Q: The target is peptide methionine sulfoxide reductase MsrB: MKPNYILLLDFAAVFSYLSFVTGSAAQSGAHTPQNTPAVSGKTWHGSTLPDKEELKAKLSPLQFAVTQHDETEPPFKNEYWDNKQPGIYVDIVSGEPLFSSTHKYDSGTGWPSFYQPLAAGHIVEKEDRGLFFTRTEVRGRLADSHLGHVFSDGPPPTGLRYCINSAALRFIPADALDKECYGELLYLFDQ

The starting minibinder is: MTNMERAFIEGKKYFRQGQLPPEGQKLFRRVMEYFLNAGEDAEELEKELKPQVEAFLREVDRV

Where do they meet?

A: The binder's first two helices lie against a hydrophobic target helix spanning Leu7 to Leu18. Its first loop and third helix meet target Phe132 and Phe133, and its tail reaches target Trp111. All structures here are modeled, so every binding effect is a prediction rather than a measurement.

Q: The starting design is our first reference. Would swapping it for the p.Arg16Lys variant improve binding?

A: No, it's predicted to be a lateral change, so the reference stays. In helix 1, arginine has no stable target contact, and the similarly charged lysine only grazes target Gln27.

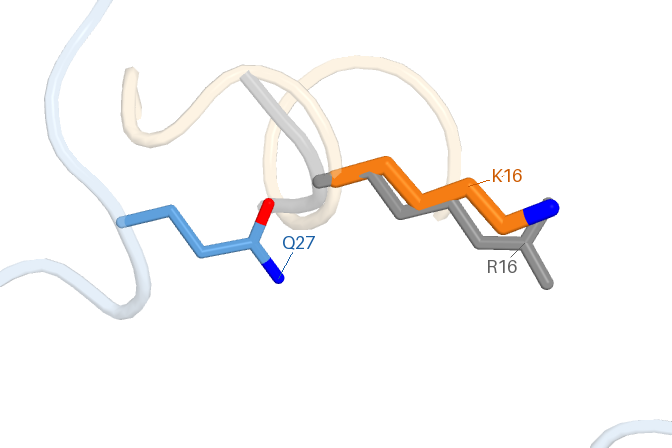
The p.Arg16Lys edit near target Gln27, with the old side chain gray, the new one orange and target residues blue. In every panel, a dashed line is a polar contact in that particular model; the description keeps to bonds found in a majority of the models.

Q: Would p.Gln17Ile, p.Glu23Ala, p.Glu33Arg and p.Glu59Val together help or hurt?

A: Hurt, by prediction, and no reliable pose emerges. In the reference, binder Glu23 rests on target Leu131, while Glu59 in helix 3 lies against target Gly130, Phe132 and Phe133 and hydrogen-bonds to the Leu131 backbone. Valine's side chain cannot make that bond, but no edit is isolated.

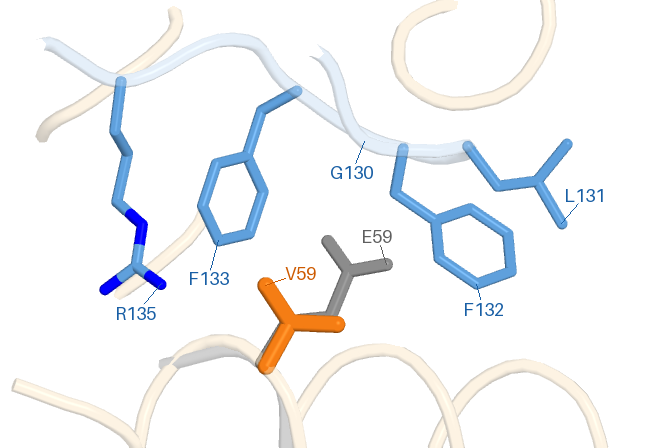
The p.Glu59Val edit beside target Gly130 to Phe133 and Arg135.

Q: Judge p.Gly18Leu with p.Glu59Met: does binding drop?

A: Yes, predicted binding drops sharply, leaving the pose uncertain. The binder's loop Gly18 only skims target Ala26. Losing its flexibility, losing Glu59's hydrogen bond, or both could be responsible.

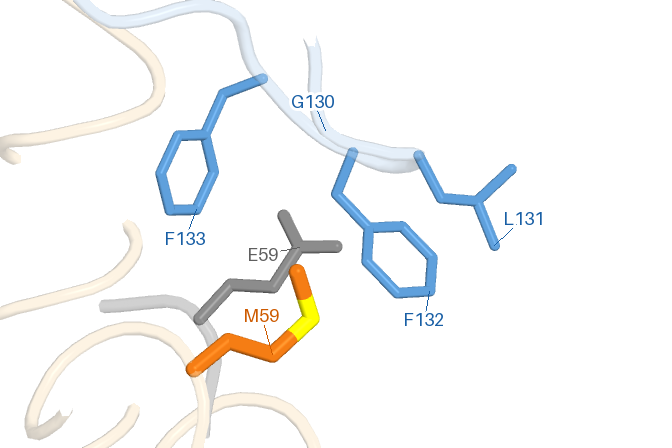
The p.Glu59Met edit, overlaid on the earlier pose, beside target Gly130 to Phe133.

Q: Evaluate the effect of p.Lys12Phe with p.Val63Ile on affinity.

A: Predicted affinity increases, making this the reference. At the binder's tip, isoleucine keeps valine's packing against target Thr72, Trp111 and Cys163 to Asn165, while a backbone hydrogen bond shifts from target Asn165 to His149. Its extra carbon may fill that pocket better. In helix 1, Phe12 gives up lysine's salt bridge to target Asp10 and finds no steady partner in this model. Neither edit can take sole credit.

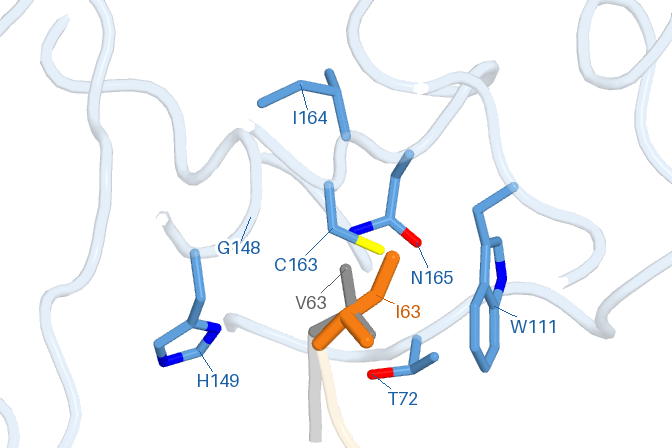
The p.Val63Ile edit among target Thr72, Trp111, His149 and Cys163 to Asn165.

Q: Does a variant with p.Gly11Leu, p.Arg16Lys, p.Gly39Asn and p.Gln52Glu bind less or more avidly than the reference?

A: More avidly, as modeled, and all four edits carry forward. Binder Lys16 now leans on target Tyr17, and Glu52 in helix 3 settles against target Phe132, which glutamine only brushed. Binder Leu11 and Asn39 make no stable target contact, though replacing glycine may steady helix 1. The contributions cannot be separated.

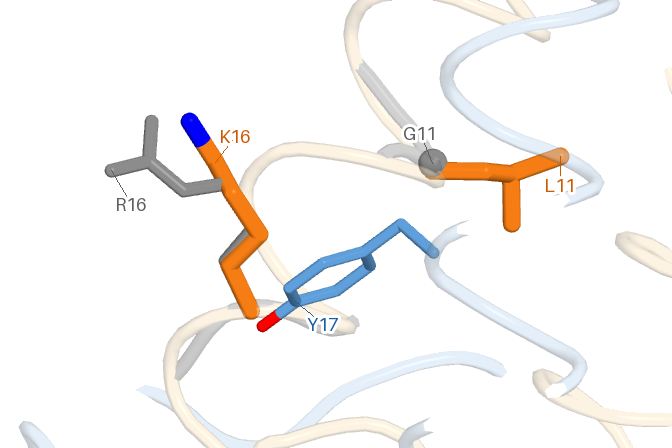
The p.Arg16Lys and p.Gly11Leu edits with target Tyr17, the old binder overlaid on the new pose.

Q: Does p.Pro21Val disrupt association with the target?

A: No, predicted association is strongly promoted, and this becomes the reference. Both loop residues nestle against target Phe132 and Phe133, but valine adds a backbone-to-backbone hydrogen bond with Phe132. Proline has no amide hydrogen to donate, which probably explains the gain.

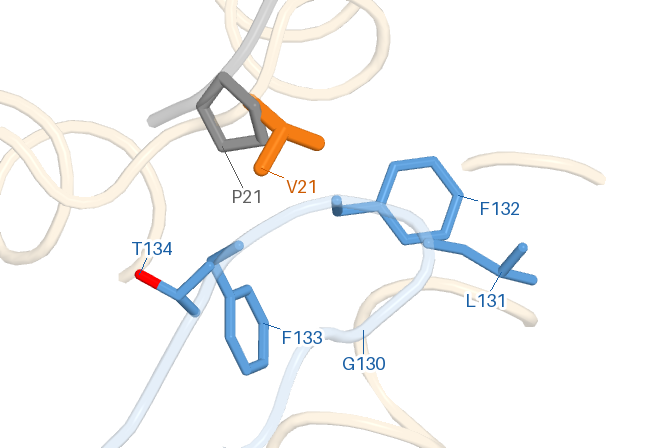
The p.Pro21Val edit alongside target Gly130 to Thr134.

Q: Would adopting p.Asn3Asp, p.Lys26Arg, p.Leu36Ile and p.Arg58Lys improve on the reference?

A: No, the computed change is lateral, and the reference stands. Ile36 in helix 2 keeps contact with target Phe15 and adds Phe11, while binder Phe28 loses target Leu18. The other edited residues have no steady target partners.

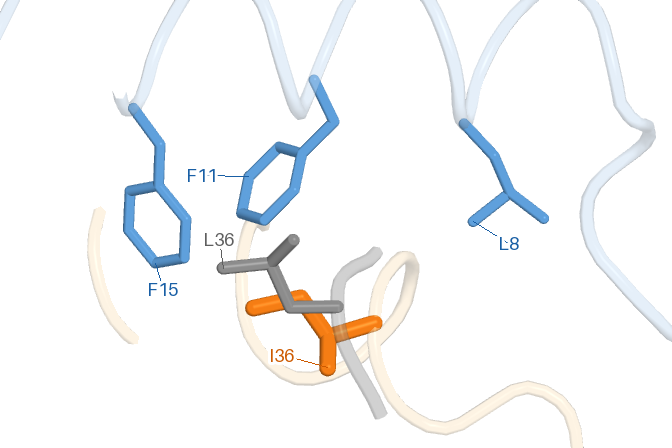
The p.Leu36Ile edit near target Leu8, Phe11 and Phe15.

Q: Would p.Lys13Asn, p.Phe15Ser, p.Gln19Val and p.Phe35Ile help or hurt?

A: Neither, really, by prediction, so none is kept. Binder Asn13 replaces a salt bridge to target Asp153 with a hydrogen bond, and Val19 retains the backbone bond to target Thr134. Removing the binder's two rings costs packing on target Pro3, Phe11 and Leu18, perhaps offset by new contacts with target Phe151 and Ser152.

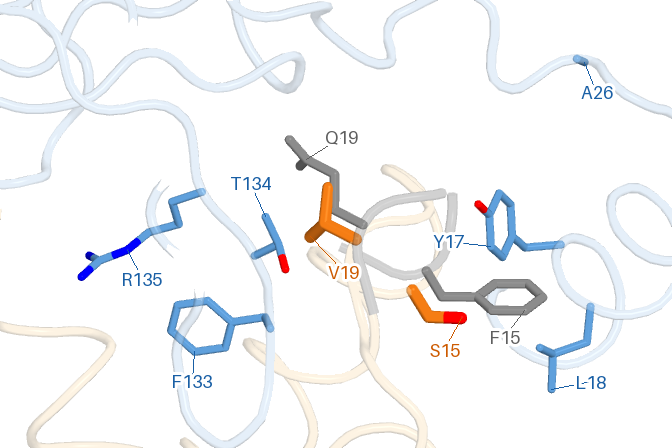
The p.Gln19Val and p.Phe15Ser edits with target Tyr17, Leu18 and Phe133 to Arg135.

Q: Judge p.Leu36Met: does binding drop?

A: No, predicted binding holds steady, and leucine stays. Methionine loses the contact with target Phe15, suggesting that this helix 2 contact contributes little.

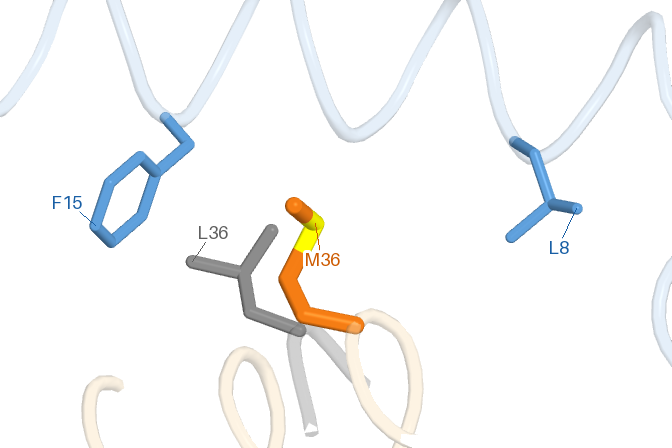
The p.Leu36Met edit near target Leu8 and Phe15.

Q: Evaluate the effect of p.Ala55Met on affinity.

A: There is no discernible effect on computed affinity, so alanine remains. Either residue in helix 3 touches target Phe132, and the longer chain finds no new partner.

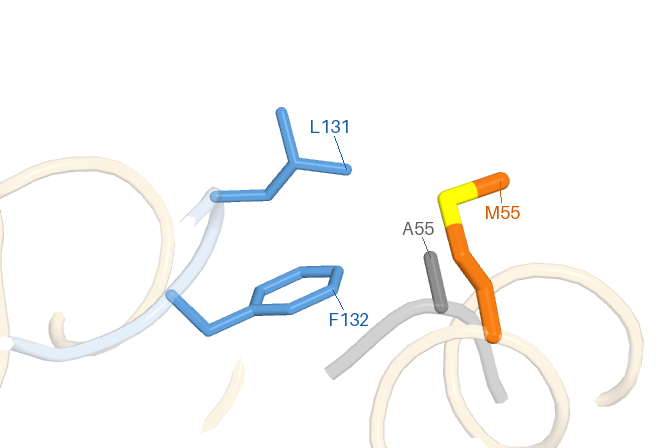
The p.Ala55Met edit beside target Leu131 and Phe132.

Q: Does the p.Gly24Ile variant bind less or more avidly?

A: Far less avidly, in the prediction. Glycine in helix 2 lightly touches target Leu131 and Phe132. Isoleucine presses on Phe132, while binder Leu27 and Glu52 lose that ring. Despite gains elsewhere, the bulk seems to spoil the ring's seating.

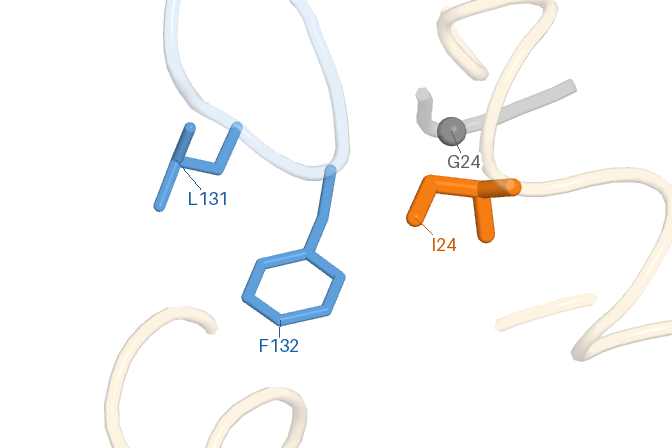
The p.Gly24Ile edit beside target Leu131 and Phe132.

Q: Do p.Gly18His, p.Gln19Leu, p.Gly24Val and p.Val60Tyr disrupt association?

A: Yes, modeled association is severely disrupted, with no dependable pose. In the reference, binder Gln19 pairs with the backbone of target Thr134, and binder Val60 meets target Phe133. Crowding at binder position 24 is plausible again, but any of these edits could contribute.

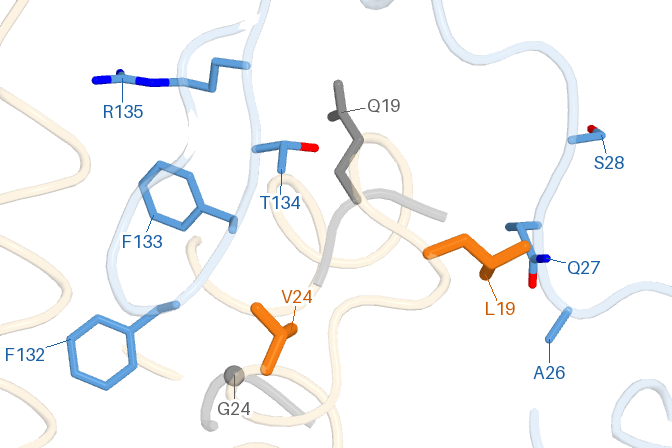
The p.Gln19Leu and p.Gly24Val edits, overlaid on the earlier pose, with target Ala26 to Ser28 and Phe132 to Arg135.

Q: Would swapping the reference for the p.Tyr34Val variant be an improvement?

A: No, expect a lateral change. Helix 2 loses a hydrogen bond to the backbone of target Met1. That bond may be dispensable, or new packing on target Leu7, Phe11 and Tyr17 may compensate.

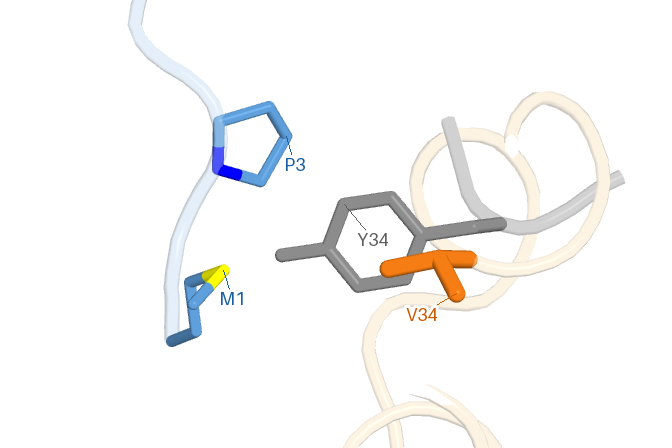
The p.Tyr34Val edit near target Met1 and Pro3.

Q: Would p.Leu20Tyr, p.Gly24Met, p.Met32Phe and p.Arg62Tyr help or hurt?

A: Hurt badly, by prediction, and the variant cannot be placed reliably. Tyrosine cannot reproduce binder Arg62's salt bridge to target Asp128. The other edits add bulk near target Phe132 or, at binder position 32, target Phe15 and Leu18. This trial singles out no cause.

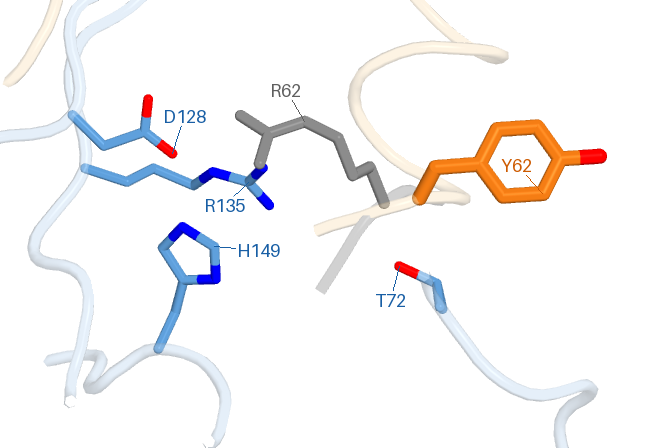
The p.Arg62Tyr edit, overlaid on the earlier pose, with target Thr72, Asp128, Arg135 and His149.

Q: Judge p.Tyr14Lys with p.Glu52Asp: does binding drop?

A: Yes, predicted binding drops. Tyr14 in helix 1 lies against target Phe133 and Arg135, whereas lysine keeps only Phe133. The shorter binder Asp52 scarcely reaches target Phe132. Either loss of packing could matter.

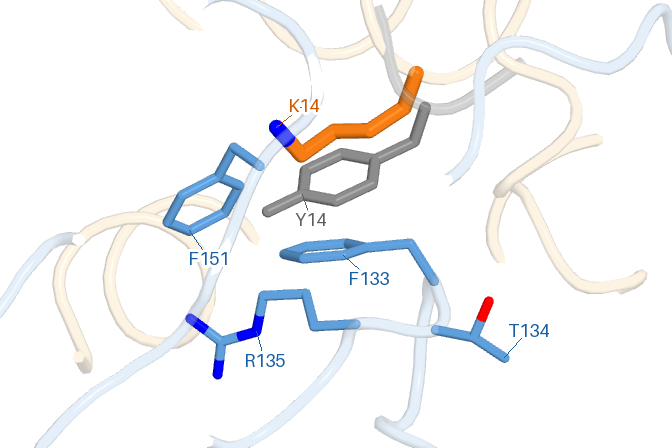
The p.Tyr14Lys edit beside target Phe133 to Arg135 and Phe151.

Q: Evaluate the effect of p.Leu36Met with p.Ile63Ala on affinity.

A: Predicted affinity decreases steeply. Binder Met36 touches target Phe15 here and is neutral on its own, which implicates Ala63. Alanine retains only the packing on target Trp111 and the backbone bond to target Thr72, probably leaving the pocket underfilled.

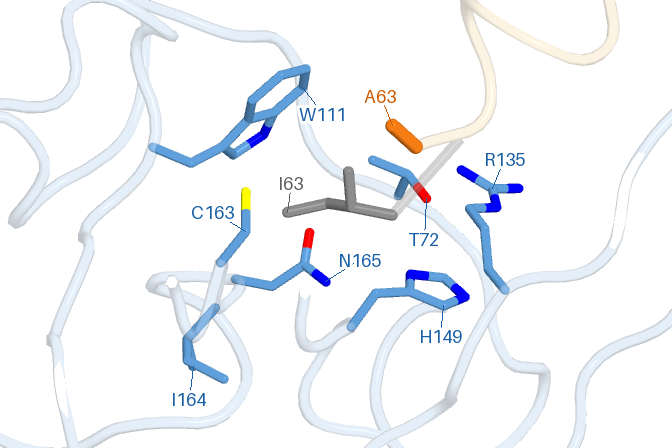
The p.Ile63Ala edit among target Thr72, Trp111, His149 and Cys163 to Asn165.

Q: Which design is best overall?

A: The reference established by p.Pro21Val, predicted to bind far better than the start: MTNMERAFIELFKYFKQGQLVPEGQKLFRRVMEYFLNANEDAEELEKELKPEVEAFLREVDRI

It also carries p.Gly11Leu, p.Lys12Phe, p.Arg16Lys, p.Gly39Asn, p.Gln52Glu and p.Val63Ile. In its confidently modeled interface, binder Phe12 does rest against target Val14, Tyr17 and Leu18.

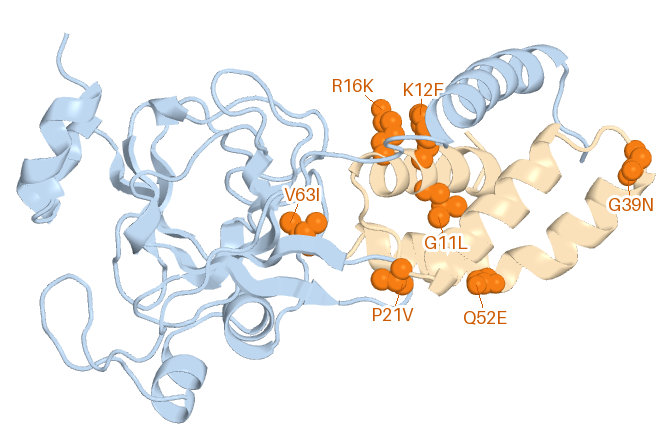
The final complex, with the target pale blue, the binder pale orange and side chains that differ from the start as orange spheres.

Q: What does this target want from a binder?

A: The predictions favor a snug fit around target Phe132 and Phe133. On the binder, that means a backbone hydrogen donor such as valine at 21, glycine at 24, and hydrophobic support from Leu27, Phe56 and Val60. They also favor a sizable aliphatic residue such as isoleucine at 63, in the pocket by target Trp111. Binder Phe8, Phe12 and Met32 cover the target's hydrophobic helix, while nearby binder positions 34 and 36 tolerate the substitutions tried.

Avoid bulk at binder position 24, proline at 21 and a small side chain at 63. Keeping the binder's Tyr14, Gly18, Glu52, Glu59 and Arg62 also looks prudent, though that evidence comes only from combined edits.